Mutating a minibinder against a Bordetella ASCH domain-containing protein

The binder covers a patch of short strands and loops on an ASCH domain-containing protein from Bordetella, where arginines lie among aromatic, leucine and proline side chains. It has 66 residues and meets this surface with its second and third helices. All structures and outcomes here are computed, and none has been tested by experiment.

Target sequence: MKAQALPFAQTSVPAILAGTRRQTRRILKPQPPPHTRRWYSDPRSPERWLALAQETAAGARAPDPSNWIVCPYGRPGTLVALTALDGTPFAHAFLLGIRVQRLQSISVADALAEACTSVQDFAGTWSERYGQAAWGANPWVWALDFRLARPDGGEGM

Starting binder: KFVFNNSGFSADQAKEFEKRMSAFLKASSDSEEKELMKEIYDFLNSYLPPEEADDLFIALLDYKFS

In silico complex, binder last:
């Protein structure tokens, strides 16, 4: 079975290999209902998540809270392949933690873990990558904490 | 046994919640769980403020799925 890929721009590779970048954020696709306010991870299957929202955009009823969505990168403990944008792997990493949050909820500590110098630096980097309106869209994202796998620790099954 | 603060409910409302909660805790099929989760969450949002509804719903999910 092939490890799920987590692609990075080539310019990110040195910081990742040095261990100074230990987080990344990926946009949820599709985005949850417009009034989503809370998230719950299934203790039995932590890759499964529920979005809790009070209202629907189209109807009088609350969104269906039973529609589990699956994190495409896995769960805490999942081994992922760190790849270039062309799919070429340069390392493997364990996911240590997964959060679902609004993009702009990023903290100073999180920005440092993304190898940015500040939240403003992170926002600028995001806008360069995804366009000038992308930061202001403030989407829900998977915030992934990861640690590089040791070569000998990753061998075996 | 799951215990909850019912001070935000009328006596009839508390009975309706307890009925659905009991059914949910006993449910073993995915479809039955999903239907009851939707019914319970709709019920909680009808009678409780958003934060309280979410807290109680999550507490119930934690109780069943832990």
């Amino acid at each position: 079975m092939k490890a799920q890929a987590l692609p990075f721009a080539q310019t990110s590779v040195p910081a990742i290999l040095a261990g100074t970048r230990r987080q990344t954020r990926r946009i949820l696709k599709p985005q949850p209902p417009p009034h989503t306010r809370r998230w719950y991870s299934d203790p039995r299957s932590p890759e499964r998540w529920l979005a809790l929202a009070q209202e629907t955009a189209a109807g009088a009823r609350a969104p269906d809270p039973s529609n589990w969505i699956v994190c495409p990168y896995g769960r805490p403990g999942t081994l992922v392949a760190l790849t270039a944008l062309d799919g070429t792997p340069f390392a493997h990493a364990f996911l240590l933690g997964i959060r679902v949050q609004r993009l702009q909820s990023i903290s100073v500590a999180d920005a440092l873990a993304e190898a940015c110098t500040s939240v403003q630096d992170f926002a600028g980097t995001w806008s360069e990558r995804y366009g000038q309106a992308a930061w202001g869209a403030n989407p829900w994202v998977w915030a992934l904490d990861f640690r590089l796998a040791r070569p000998d620790g990753g061998e075996g099954m | 046994k799951f215990v909850f603060n019912n001070s935000g409910f009328s006596a009839d409302q508390a009975k309706e919640f307890e009925k659905r909660m009991s059914a949910f805790l006993k449910a073993s099929s995915d479809s039955e769980e999903k239907e009851l989760m939707k019914e319970i969450y709709d019920f909680l949002n009808s009678y409780l403020p958003p934060e309280e509804a979410d807290d109680l719903f999550i507490a119930l999910l934690d109780y069943k799925f832990s």

1. What does F65Y do in helix 3, where the binder's Phe65 rests against target Pro43, Arg44 and Trp68? Result: Predicted binding is essentially unchanged, and the starting design stays. Tyr65 keeps the Trp68 contact and trades the other packing for a hydrogen bond from its backbone to Arg44. Either ring seems acceptable.

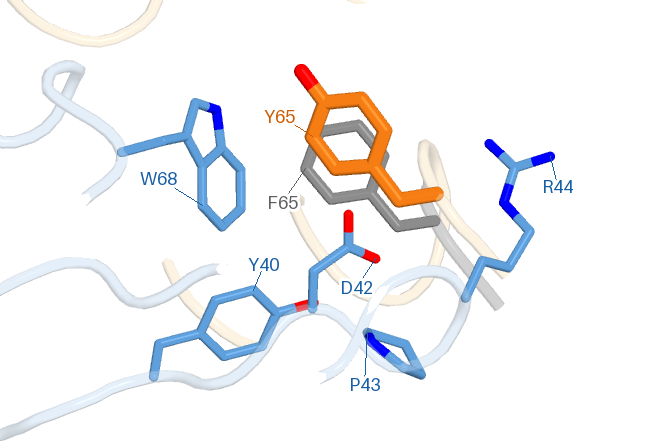
F65Y near target Pro43, Arg44 and Trp68, with the old side chain gray, the new one orange and target residues blue. Here and below, any dashes link polar atoms that lie close in one sampled model; some don't hold up in repeat predictions, and the text doesn't count them.

2. How does L61Y fare, given that the binder's Leu61 lies against target Tyr40? Result: It scores far below the starting design and is dropped. No reliable bound arrangement emerges, perhaps because tyrosine is too bulky for the space beside Tyr40.

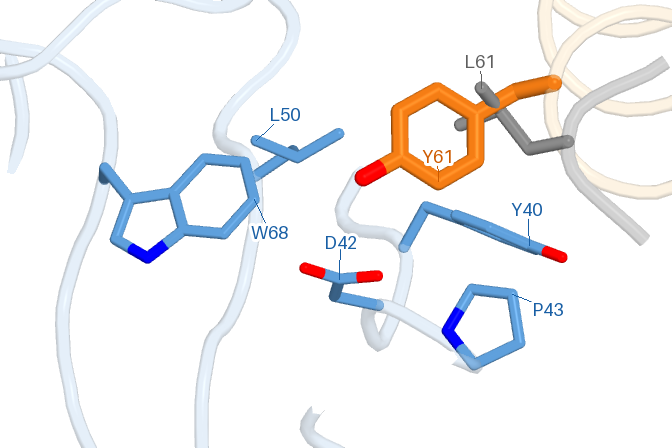
L61Y with target Tyr40, Pro43 and Leu50.

3. What happens with D54V, which replaces a binder aspartate that forms a salt bridge with target Arg37 and touches Arg38? Result: Predicted binding is improved, making this the best design so far. Val54 still touches Arg38. The salt bridge goes, as do hydrogen bonds from binder Tyr41 and Asn45 to Arg37, but Tyr41 now bonds to the target's Ala53 backbone and binder Glu33 pairs with target Arg44. A nonpolar group may sit better along the arginine's hydrocarbon stem.

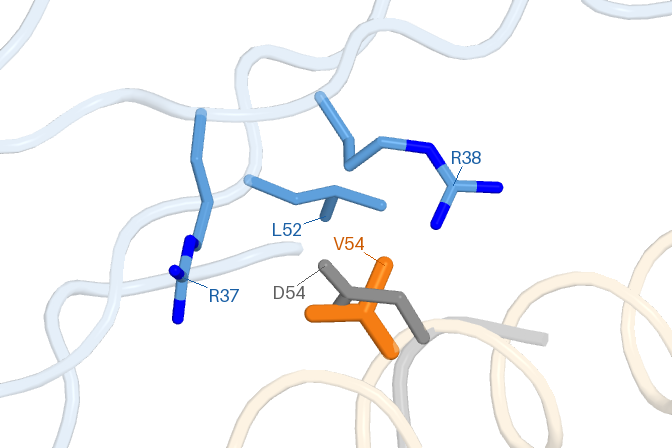
D54V with target Arg37, Arg38 and Leu52.

4. What follows from F57L, where the binder's Phe57 contacts target Leu52 and Pro65? Result: The mutation is predicted to weaken binding sharply and is not kept. The binder has no dependable placement. Leucine is also hydrophobic, but probably cannot span both residues as the ring does.

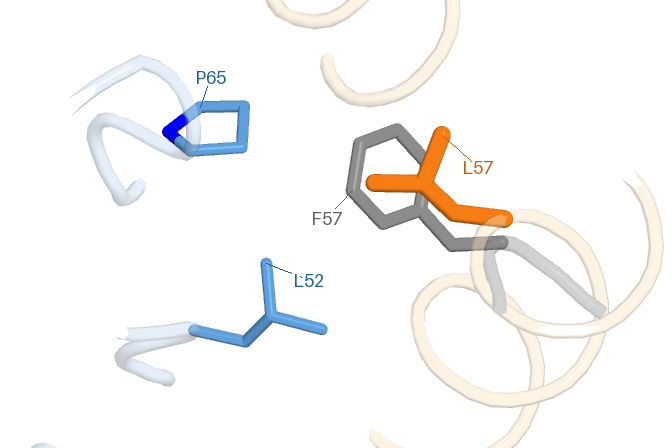
F57L with target Leu52 and Pro65.

5. How does K34E/L61N compare, altering binder Lys34, which touches target Ser66, and Leu61, which touches target Tyr40? Result: It falls far below the best design so far and is discarded. With no convincing complex to inspect, the charge reversal and the loss of hydrophobic packing are both possible causes.

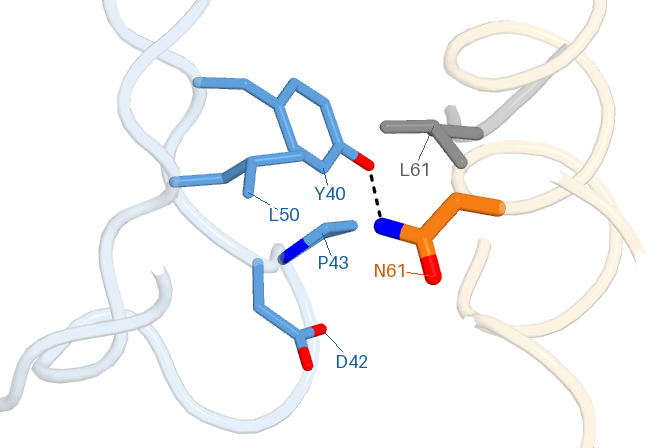
L61N with target Tyr40, Pro43 and Leu50.

6. What is the effect of I58D, at a binder isoleucine lying against target Tyr40 and Leu52? Result: Predicted binding is greatly reduced, so Ile58 stays. The model finds no trustworthy fit, plausibly because a carboxylate would give up its water to face nonpolar side chains.

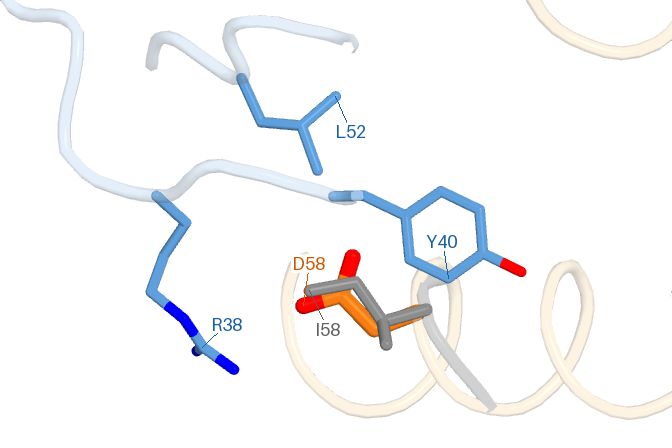
I58D laid onto the earlier design's pose, with target Arg38, Tyr40 and Leu52.

7. And F65D, replacing the binder ring that meets target Pro43, Arg44 and Trp68? Result: This variant scores far below the best design so far and is set aside. Its position on the target is uncertain. Although Arg44 offers an opposite charge, the site appears to prefer a large ring against Trp68.

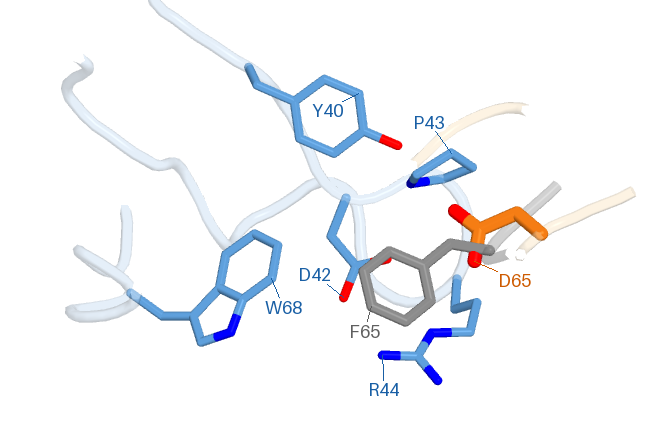
F65D laid onto the earlier design's pose, with target Pro43, Arg44 and Trp68.

8. What comes of I58V/F65Y, with binder Ile58 touching target Tyr40 and Leu52, and Phe65 touching Pro43, Arg44 and Trp68? Result: The pair is predicted to strengthen binding and becomes the best design so far. Val58 touches only Tyr40, while Tyr65 meets Trp68 and bonds through its backbone to Arg44. Binder Lys34 gains a hydrogen bond to the target's Ser66 backbone, and Glu33 loses its salt bridge. F65Y alone was neutral, hinting that the smaller valine helps, but that was before D54V, so the credit remains uncertain.

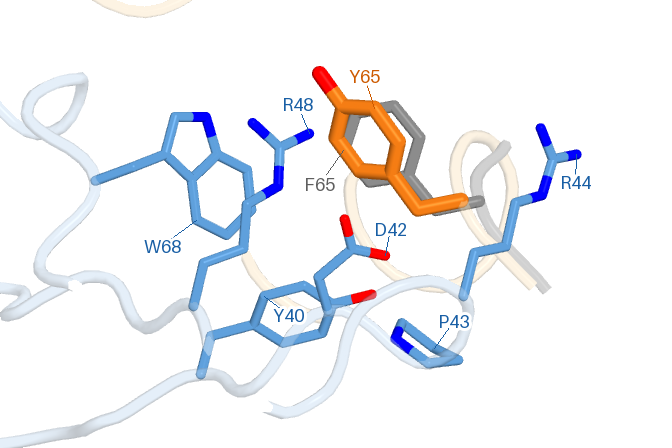
F65Y with target Pro43, Arg44 and Trp68.

9. What does E51D do to a binder glutamate that forms salt bridges with target Arg37 and Arg38? Result: Predicted binding is reduced, and Glu51 is retained. Asp51 pairs only with Arg37. Being one carbon shorter, it probably cannot reach both arginines.

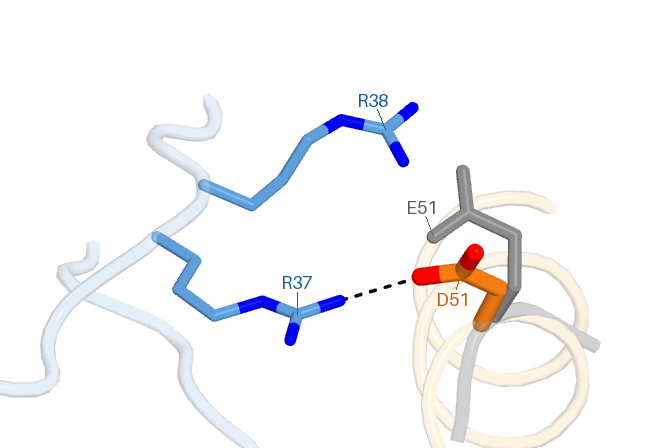
E51D with target Arg37 and Arg38.

10. How does Y41F fare in helix 2, where binder Tyr41 hydrogen-bonds to target Gln54 and the Ala53 backbone and rests on Ala62 and Pro65? Result: It scores about level with the best design so far, which stays. Phe41 loses both hydrogen bonds but keeps the packing, suggesting that the ring matters more than the hydroxyl.

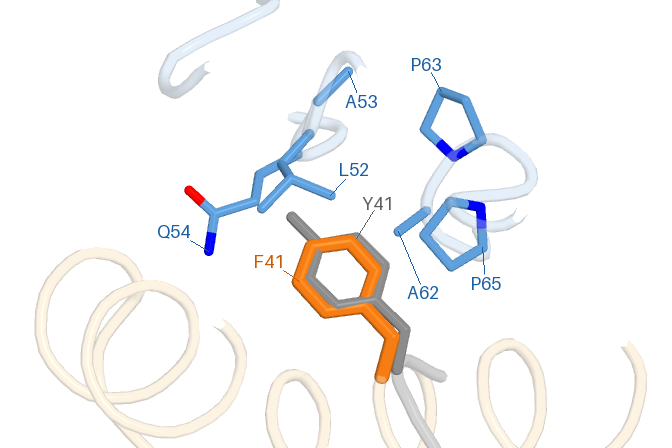
Y41F with target Ala53, Gln54, Ala62 and Pro65.

11. What about S22T/E51D, changing binder Ser22, which has no lasting target contact, and Glu51, which pairs with target Arg37 and Arg38? Result: Predicted binding drops steeply, and neither mutation is kept. Asp51 again loses Arg38, while Thr22 in helix 1 makes no consistent contact. The fall exceeds that of E51D alone, implicating S22T or the combination, but the contacts do not show why.

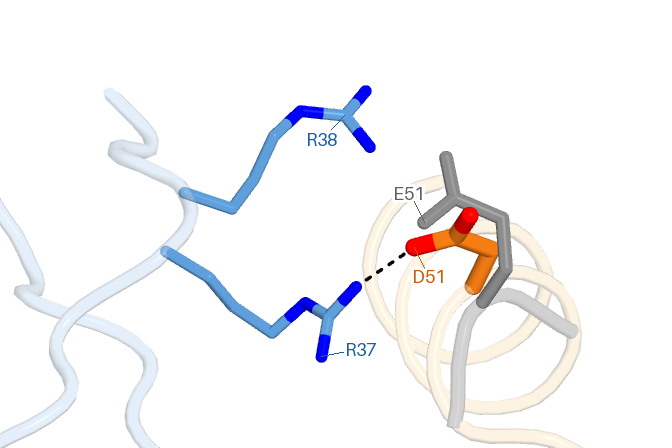
E51D with target Arg37 and Arg38.

12. What happens with V54T, where the binder's Val54 touches target Arg38 and Gln54? Result: The variant scores below the best design so far, so valine remains. Thr54 touches Arg38 and Leu52, and binder Lys38 loses its salt bridge to target Asp64. Since valine outscores both aspartate and the similarly shaped threonine, this spot seems to favor a nonpolar side chain.

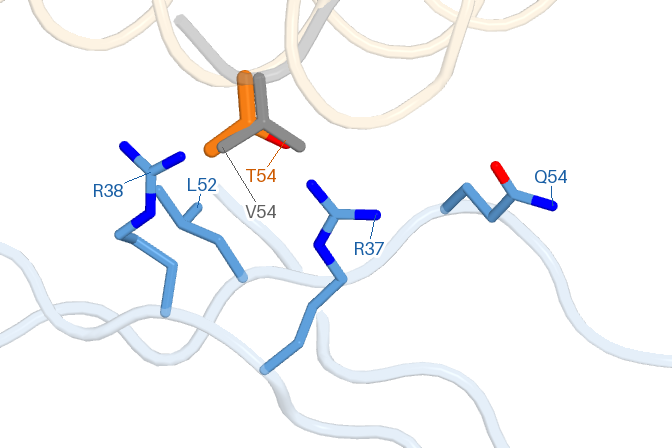
V54T with target Arg38, Leu52 and Gln54.

13. How does K38F/Y65H compare, when binder Lys38 pairs with target Asp64 and touches Pro65, and Tyr65 meets target Trp68 and bonds through its backbone to Arg44? Result: A large loss of binding is predicted, and the pair is dropped. No credible bound structure forms. Phenylalanine cannot make the salt bridge, and histidine offers a smaller, more polar ring, so either could be responsible.

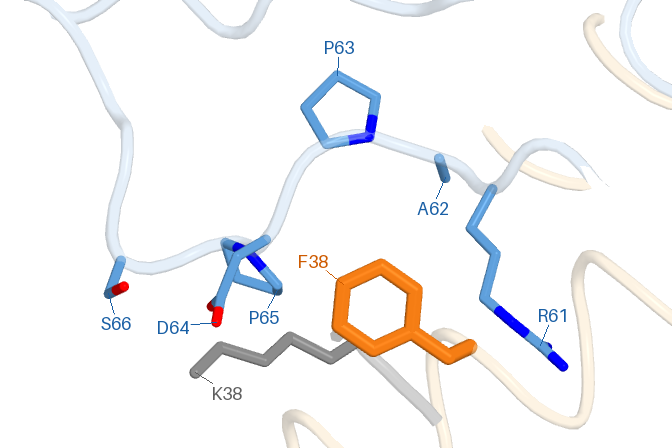
K38F with target Asp64, Pro65 and Ser66.

14. What does Y41L do, replacing the binder tyrosine that lies on target Ala62 and Pro65 and bonds to Ala53 and Gln54? Result: Predicted binding is much reduced, and Tyr41 stays. The binder finds no well-defined position. Because phenylalanine was tolerated, the likely loss is the flat aromatic surface against Pro65.

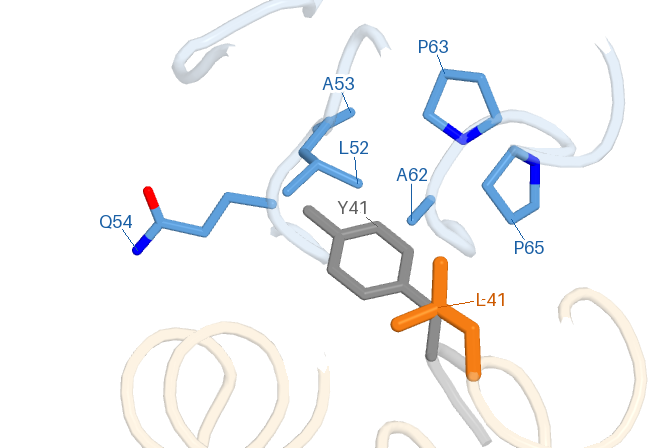
Y41L with target Ala53, Gln54, Ala62 and Pro65.

15. What is the effect of S66Y at the binder's last residue, whose backbone hydrogen-bonds to target Arg44? Result: It is predicted to weaken binding and is not adopted. Binder Tyr66 and Tyr65 both touch target Pro43, and Tyr65 also touches Arg44, but both backbone bonds to Arg44 disappear. The extra bulk may shift the chain end.

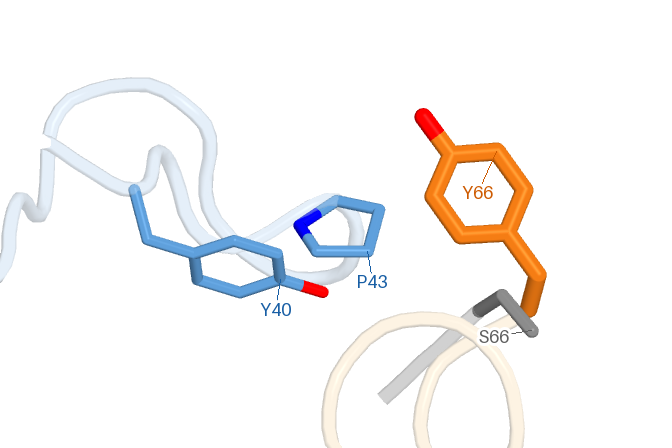
S66Y with target Tyr40 and Pro43.

16. How does K38R/F43H fare, where binder Lys38 pairs with target Asp64 and touches Pro65, and binder Phe43 has no regular target contact? Result: It scores far below the best design so far and is discarded. Arg38 of the binder keeps the packing but not the salt bridge, and binder Asp42 and Asn45 lose hydrogen bonds to the target. His43 has no regular target contact either, though it might disturb the binder's own fold. The two effects cannot be separated.

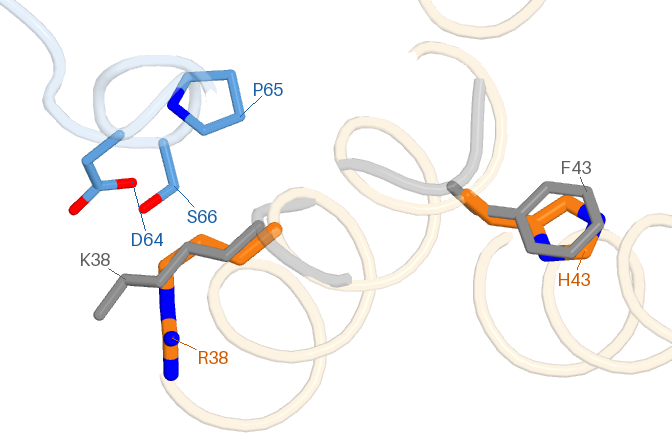
K38R/F43H with target Asp64, Pro65 and Ser66.

The best design overall is variant 8, carrying D54V/I58V/F65Y. Its predicted binding is far better than that of the starting design, and its interface is modelled with confidence.

Final binder: KFVFNNSGFSADQAKEFEKRMSAFLKASSDSEEKELMKEIYDFLNSYLPPEEAVDLFVALLDYKYS

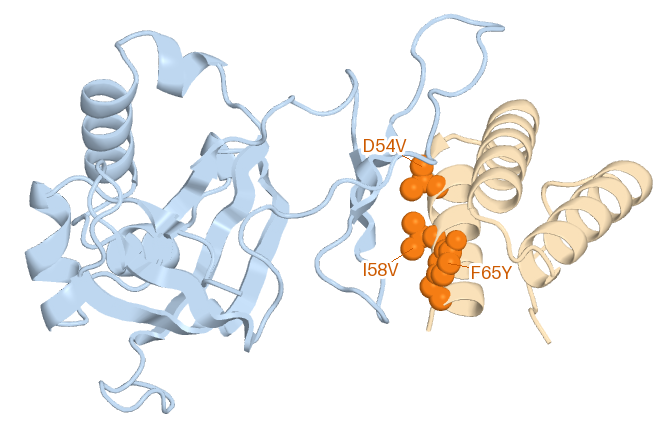
The final complex, with the target pale blue, the binder pale orange and the side chains that differ from the start as orange spheres.

What does this target want from a binder? The predictions favor aromatic rings at binder positions 41 and 57, both against target Pro65, and phenylalanine or tyrosine at 65, against target Trp68. They favor compact nonpolar side chains along helix 3: Val54 by target Arg38, and Val58 and Leu61 on target Tyr40. Binder Glu51 is preferred for reaching both target Arg37 and Arg38. Lys38, paired with target Asp64, also looks worth keeping, though it was only changed alongside other mutations.

The predictions argue against leucine at binder positions 41 or 57, aspartate at 51, 58 or 65, polar side chains at 54, and tyrosine at 61 or 66. Even beside this target's arginines, they do not always favor an acidic residue.